# Nanobody variants against a Moraxella DUF11 domain-containing protein

Target, a DUF11 domain-containing protein from Moraxella: MRLRSALLATLAMTAASAQAMLPTPENPQLTEATEQQVAAPKIDTKLNAFVVRKDETGAEKLELLTVGASVAKGEIVEYQGLFTNQDTNRVRSMNATLNIPEGVELVGDVSPAIVKASIDGNRFVHMPIRATLNGQTQQLPLSYYKALRWTIEDLGIGATAVVKYRAQVK

Starting nanobody (VHH): QLQLVESGGGLVQAGGSLRLSCTASGSVSVMGWFRQGPGKEREFVASIEWSGGTTYYADSVKGRFTISRDNAKNTLYLQMNSLKSEDTAVYYCAAYGSDDDDGDELHWGKGTRVTVSS

The predicted pose of the binder on its target:
């Protein structure tokens, strides 16, 4: 006879927020901005991801995340690509590319502001991308964007360029 | 104005095949396919560079779908094999014109419906 089954209680609804693995772009990609390729410069590349939180006063707080960390749907993540010139010469021009992974949607805060974007990972055009939707030319919604590419010029010896964007977890 | 006309959508059983076509009214530099499934956002499927023929695929379709072009007919194709119910969507042709200016405008077709039944 099981006496404990007399109670329905109730319920603590555990509010498990839906949790997912942090979507993480592949390693930042470096290509030269010119057709000429004699020897690839020694550029150290690093990707950082931060959850953007706000305290009660509305001030932003960035919390560093490891790759693969769990984040909740709707959270804002800032991805930063860091490109450090480890070569013995200044880098005259290079392209820095960050992918936007499948589990997030670009929402903005793109820096530097002069940037190209791609919807297929191959063709890059200046952001914002324009498109004909419903017979009218409009800005393409940021949810279509798959990658961002900056042209970095004159990266000095030992200097670090930082590129970044914010995305929302789907 | 660059115009794109899709055809070839229809109803097919899971495991089956379809071929989609898209004819462009003018010169293009890149063409591709996007799709929008029920209750989903429009997503990239595949693209091809028009002059060089280099192809790109979303991971969900690699090995099952093949994008190709016929320059003489100014026509893009998508061969879809081993179709799954999750491939059910409206498929949209998309293209950039041959304009070299930064900020080229992306053009869409009206879409063709593909339904994969189990």
């Amino acid at each position: 006879m099981r006496l404990r089954s007399a109670l329905l209680a109730t319920l603590a609804m555990t509010a498990a927020s839906a949790q997912a693995m942090l979507p993480t772009p592949e390693n930042p990609q470096l290509t030269e901005a010119t057709e000429q390729q004699v020897a690839a410069p020694k550029i150290d590349t690093k990707l950082n991801a931060f959850v953007v939180r706000k305290d009660e006063t509305g001030a932003e707080k960035l919390e560093l995340l490891t790759v693969g960390a769990s984040v909740a749907k709707g959270e804002i993540v800032e991805y930063q690509g860091l490109f450090t010139n480890q070569d013995t010469n200044r880098v005259r021009s290079m392209n820095a590319t960050l992918n936007i992974p499948e589990g997030v949607e670009l929402v903005g805060d793109v820096s530097p502001a002069i940037v190209k974007a791609s919807i297929d990972g191959n063709r890059f055009v200046h952001m914002p991308i324009r498109a004909t939707l419903n017979g009218q030319t409009q800005q393409l919604p940021l949810s279509y964007y798959k990658a961002l590419r900056w042209t970095i010029e004159d990266l000095g010896i030992g200097a670090t360029a930082v590129v970044k964007y914010r995305a929302q977890v789907k | 104005q660059l115009q794109l006309v899709e055809s070839g959508g229809g109803l097919v059983q899971a495991g089956g095949s379809l071929r989609l076509s898209c004819t462009a009214s003018g010169s293009v530099s890149v063409m591709g396919w996007f799709r929008q499934g029920p209750g989903k956002e429009r997503e990239f499927v595949a693209s091809i560079e028009w002059s060089g023929g280099t192809t790109y695929y979303a991971d969900s379709v690699k090995g099952r779908f093949t994008i190709s072009r016929d320059n003489a007919k100014n026509t893009l194709y998508l061969q879809m094999n081993s179709l799954k119910s999750e491939d059910t969507a409206v498929y949209y042709c998309a293209a950039y014109g041959s304009d070299d200016d930064d900020g080229d405008e992306l053009h869409w077709g009206k879409g063709t419906r593909v339904t994969v039944s189990s």

Numbering is sequential along each chain, not by an antibody scheme. The target site combines a largely polar loop, carrying Asp120, Asn122 and Arg123, with a strand running from Arg130 to Leu133 and a hydrophobic surface that includes Ile119, Leu140 and Tyr144. The nanobody meets it with framework residues as well as its binding loops, including the long third loop, CDR3. All structures here are predictions, and each change in binding is computed from them rather than measured. Every mutant is compared with the incumbent, the best design up to that point.

## The binder's CDR3

Asp102→Glu leaves predicted binding about the same, so the starting design remains the incumbent. Neither side chain holds a steady contact with the target, and the swap only lengthens the residue while keeping its charge.

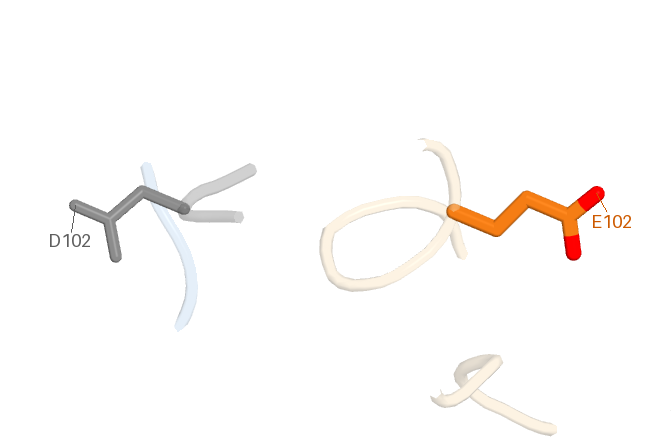
Asp102→Glu, with the old side chain gray and the new one orange; target residues, blue in the close-ups, are too distant to appear here. These views use one predicted model apiece and draw its polar contacts as dashes; the text follows the consensus of the predictions, so the two can differ.

Tyr96→Ile + Glu105→Asp is strongly disfavored by the calculation. In the incumbent, Tyr96 rests against target Arg123 and Val125, while binder Glu105 lies on target Arg130 and hydrogen-bonds to Thr132 and Thr137. The mutant cannot be placed reliably. Both replacements are shorter and may fall short of these partners, but their effects cannot be separated.

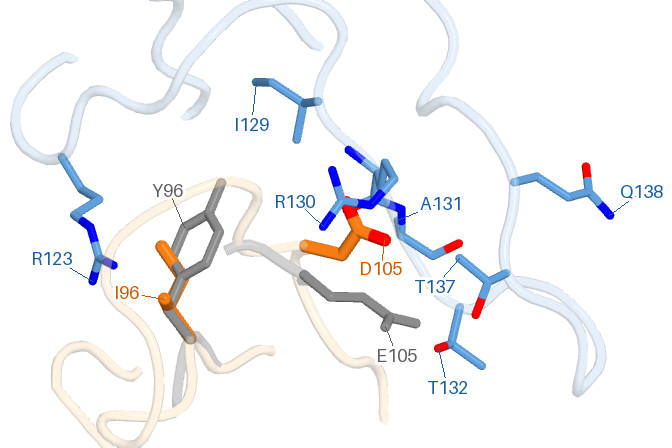
Tyr96→Ile + Glu105→Asp laid onto the incumbent's pose, with target residues including Arg123, Arg130, Thr132 and Thr137.

## The face opposite target Asp120 and Asn122

Ser47→Arg + Tyr56→Val is predicted to impair binding severely. Binder Ser47 normally sits against target Asp120 and hydrogen-bonds to it, and binder Tyr56 does the same with target Asn122. No dependable complex emerges for the mutant. Arginine may crowd a space suited to serine, and valine lacks tyrosine's reach and hydroxyl.

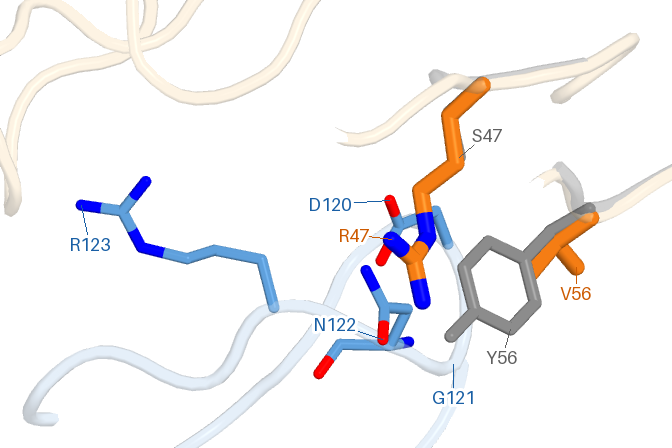
Ser47→Arg + Tyr56→Val laid onto the incumbent's pose, beside target Asp120, Gly121, Asn122 and Arg123.

The calculation is indifferent to Glu49→Tyr + Asp104→Gly, and the pair is not kept. Binder Glu49 hydrogen-bonds to target Asn122, whereas tyrosine leans on that residue and bonds to the backbone of Arg123. Position 104 only grazes the target in either form. Binder Asp102 also gains contact with target Lys116 and a backbone hydrogen bond with His126, yet the rearrangement brings no net predicted benefit.

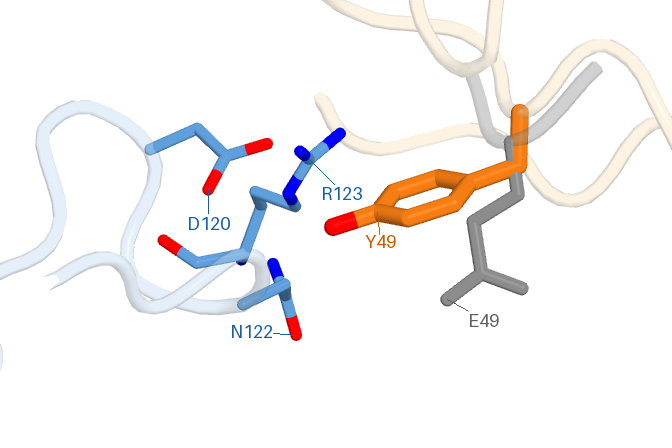
Glu49→Tyr with target Asp120, Asn122 and Arg123.

Glu49→Phe alone is disfavored by the calculation. The swap removes the group that bonds to target Asn122, and the binding geometry becomes uncertain. A ring without tyrosine's hydroxyl may suit this polar loop poorly, although the second swap in the tyrosine mutant clouds that comparison.

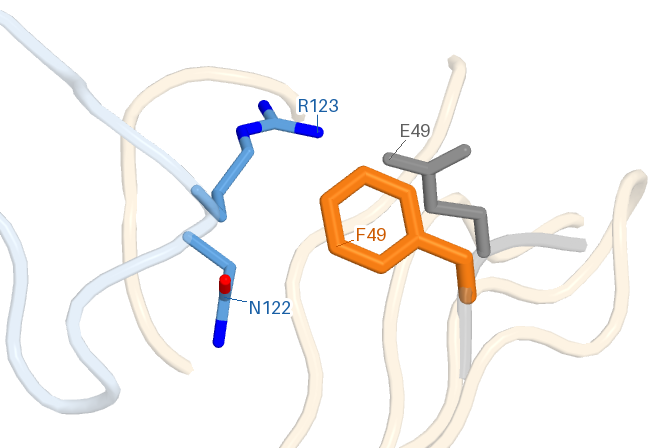
Glu49→Phe with target Asn122 and Arg123.

## CDR3 along target Arg123 and the Arg130–Leu133 strand

Asp102→Thr is predicted to improve binding, and this mutant becomes the incumbent. The contacts do not explain the gain: neither residue engages the target steadily, and binder Glu49 and Tyr56 lose their hydrogen bonds to target Asn122. Since glutamate here makes no difference, removing a negative charge from the very acidic CDR3 may be what helps.

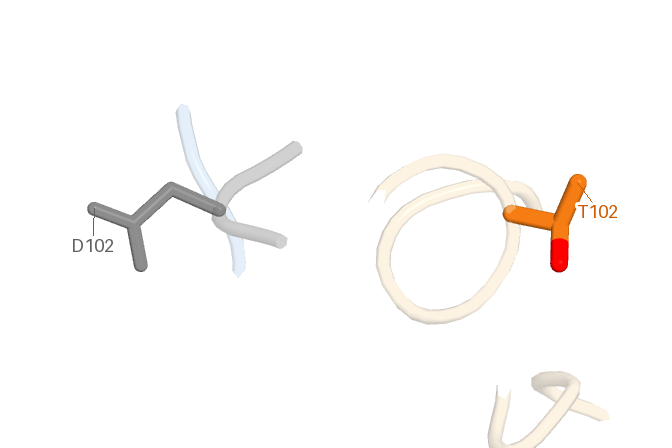
Asp102→Thr, with the old binder laid onto the new pose and no target residue near enough to draw.

With Gly97→Pro + Gly103→Asp, predicted binding falls sharply. In the incumbent, Gly97 has no lasting target contact, while the Gly103 backbone hydrogen-bonds to target Arg123. The mutant has no well-defined placement. Proline could distort the base of CDR3, and aspartate adds back negative charge; either might be responsible.

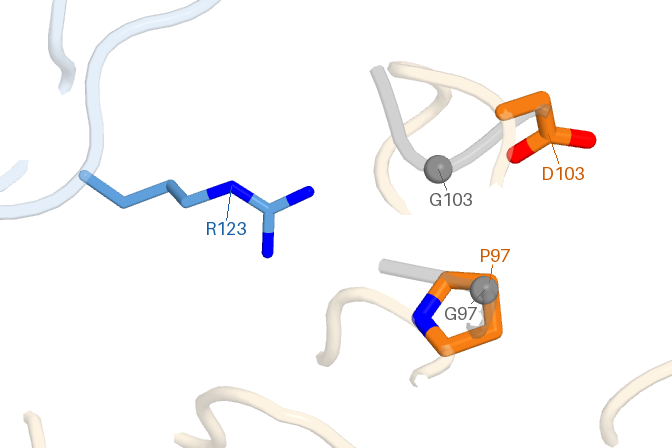
Gly97→Pro + Gly103→Asp with target Arg123.

The calculation also strongly disfavors Gly103→Asp + Asp104→Tyr. These swaps alter the residue bonded to target Arg123 and its neighbor, which now lies against target Val125, and the modelled complex is unreliable. Asp103 is shared with the previous mutant and is therefore a suspect, but it is not tested alone.

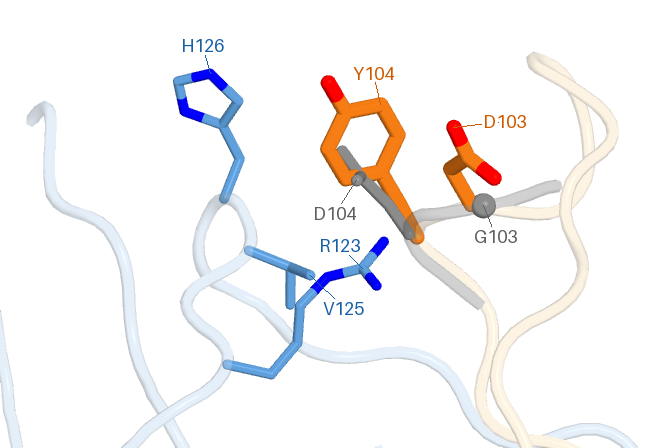
Gly103→Asp + Asp104→Tyr with target Arg123, Val125 and His126.

Tyr96→Arg is predicted to impair binding greatly. The binder loses the ring that covers target Arg123 and Val125, and no longer docks convincingly. Loss of that flat packing surface is a likely cause, perhaps compounded by placing a positive charge beside the target's arginine.

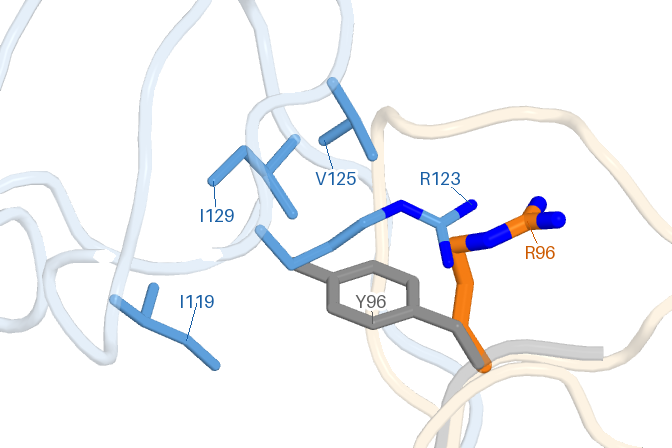
Tyr96→Arg laid onto the incumbent's pose, with target Ile119, Arg123, Val125 and Ile129.

Gly52→Thr + Glu105→Leu is favored by the calculation, and both swaps join Thr102 in the incumbent. Binder Leu105 gives up glutamate's hydrogen bonds to target Thr132 and Thr137, but stays against Arg130 and also reaches Ala131. Nonpolar packing may suit this strand better than a carboxylate, which is costly to strip of water. Binder Tyr56 also regains its bond to target Asn122. Position 52 has no steady contact before or after, though an indirect contribution remains possible.

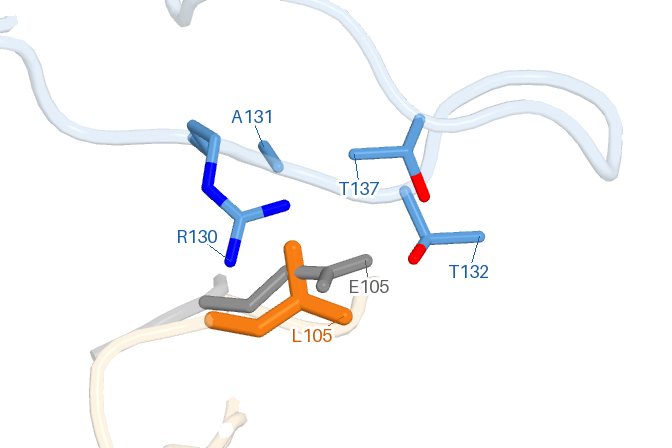
Glu105→Leu with target Arg130, Ala131, Thr132 and Thr137.

## Around the target's Ile119–Val125 loop

Ser47→Lys brings a large loss in predicted binding. The small hydroxyl that bonds to target Asp120 is gone, and the binder's position becomes unclear. Although lysine complements the aspartate's charge, this single swap suggests that close fit matters more here.

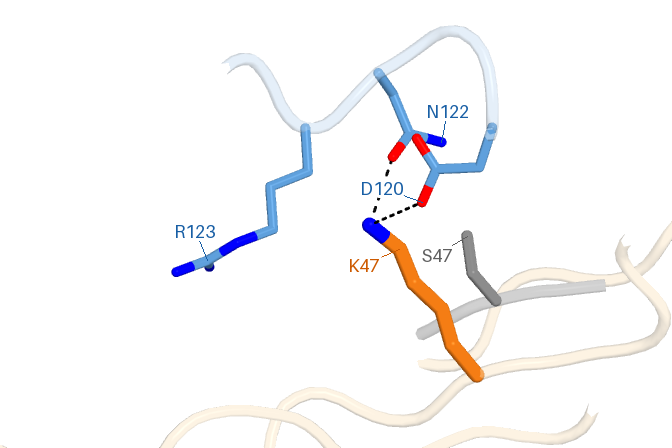
Ser47→Lys with target Asp120, Asn122 and Arg123.

The calculation disfavors Ser29→Lys. Serine's hydrogen bond to target Arg123 gives way to a positive charge close to that arginine, so repulsion is a plausible cause. Binder Ser47 also loses its packing against target Asp120.

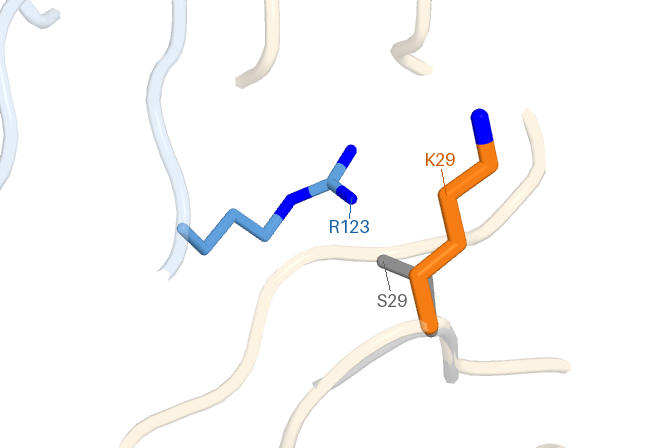
Ser29→Lys with target Arg123.

Tyr96→Gln is heavily disfavored by the calculation. Without the ring against target Arg123 and Val125, the complex again cannot be modelled with confidence. Glutamine is neutral, so repulsion cannot account for every loss at this position. What isoleucine, arginine and glutamine all lack is tyrosine's broad aromatic face.

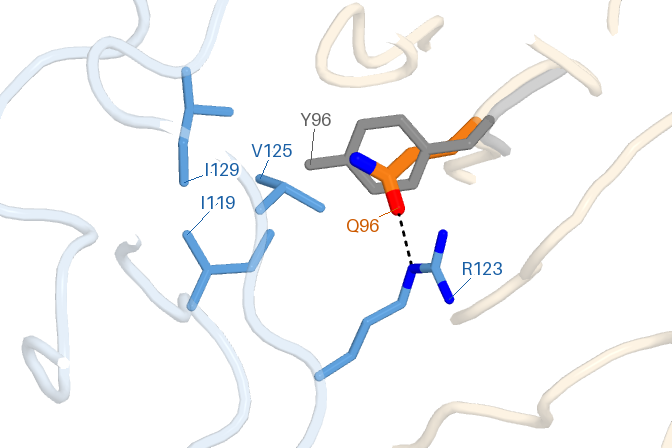
Tyr96→Gln with target Ile119, Arg123, Val125 and Ile129.

For Tyr56→Asn + Leu106→Gln, the prediction is severely impaired binding. In the incumbent, Leu106 nestles among target Ile119, Ala131 and Leu140 while its backbone pairs with Arg130 and Thr132. The mutant yields no trustworthy arrangement. A polar amide probably fits that hydrophobic pocket badly, but shortening binder Tyr56, the partner of target Asn122, may contribute too.

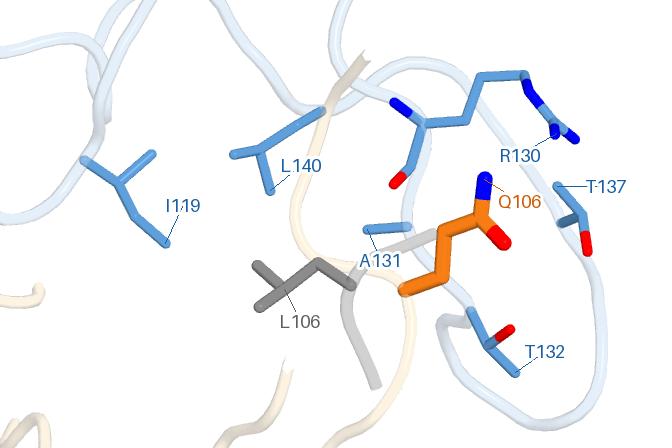
Leu106→Gln laid onto the incumbent's pose, with target residues including Ile119, Ala131 and Leu140.

Glu49→Asp + Gly103→Val is predicted to improve binding, and both swaps are carried forward. In the outgoing incumbent Glu49 again bonds to target Asn122, whereas the shorter Asp49 has no steady partner. Binder Val103 keeps glycine's backbone hydrogen bond to target Arg123. These contacts offer no clear reason for the gain. Valine may stiffen CDR3 in a useful shape, but neither swap can be credited alone.

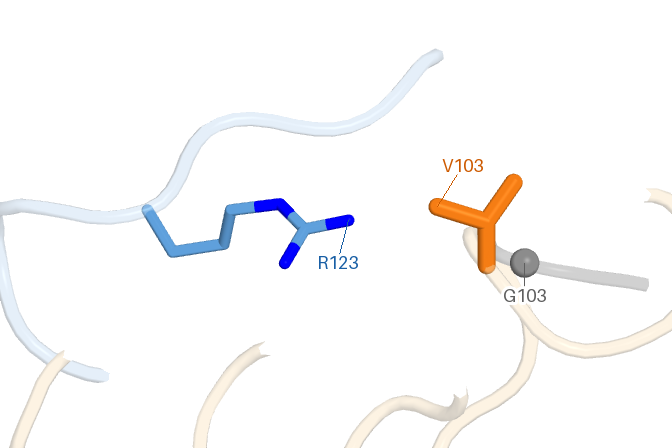
Gly103→Val with target Arg123.

Ser47→Arg + Tyr56→Val, repeated on this incumbent, is again strongly disfavored by the calculation. This time binder Arg47 forms a salt bridge with target Asp120 and touches Asn122, and binder Arg42 gains a hydrogen bond to target Tyr144. However, the serine's hydrogen bond is gone, and Val56 only brushes target Asp120 where tyrosine lay against Asn122. The new salt bridge apparently cannot make up for the original fit.

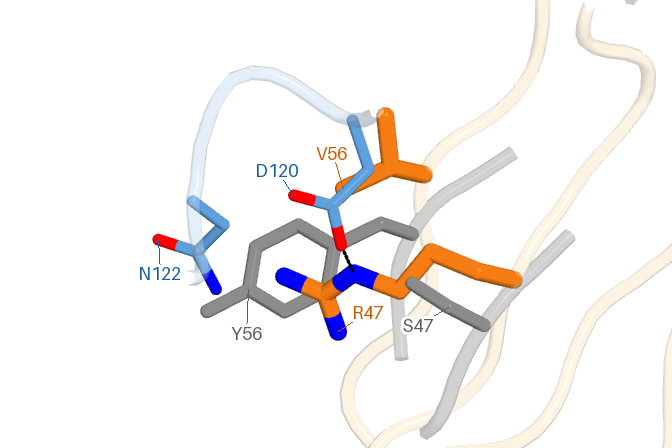
Ser47→Arg + Tyr56→Val with target Asp120 and Asn122.

## The whole interface

The best design carries Glu49→Asp + Gly52→Thr + Asp102→Thr + Gly103→Val + Glu105→Leu. It is predicted to bind far better than the start, and its interface is modelled with confidence.

Its sequence: QLQLVESGGGLVQAGGSLRLSCTASGSVSVMGWFRQGPGKEREFVASIDWSTGTTYYADSVKGRFTISRDNAKNTLYLQMNSLKSEDTAVYYCAAYGSDDDTVDLLHWGKGTRVTVSS

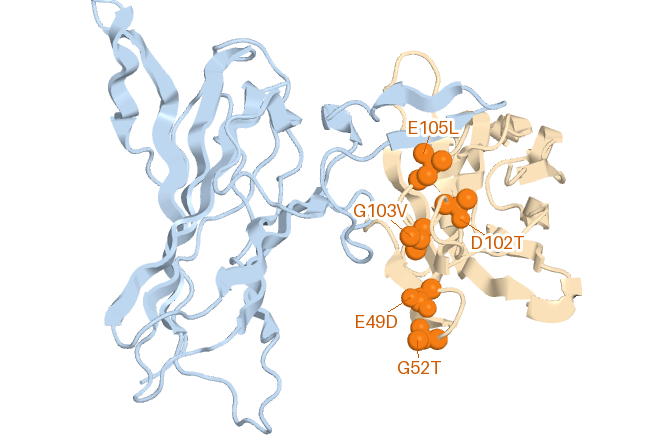
The final complex, with the target pale blue, the binder pale orange and the side chains that differ from the start as orange spheres.

Along the target's strand, the predictions favor backbone pairing supported by hydrophobic side chains. Binder Leu105 covers target Arg130 to Thr132, and binder Leu106 sits among target Ile119, Ala131 and Leu140. Binder Trp108 pairs with the backbone of target Thr132 and, like Phe34, lies against target Tyr144, although neither binder residue is varied here.

At the target's polar loop, they favor an aromatic ring at binder position 96 and small hydroxyl side chains at 29 and 47, facing target Arg123 and Asp120 respectively. Binder Tyr56 against target Asn122 and a neutral residue at 103 also appear preferable, though that evidence comes from paired swaps. A less acidic CDR3 accompanies much of the predicted progress.

The swaps to avoid are those that put a positive charge beside target Arg123, a long basic side chain at binder position 47 or phenylalanine at 49, those that remove the ring at 96, and probably those that make position 106 polar.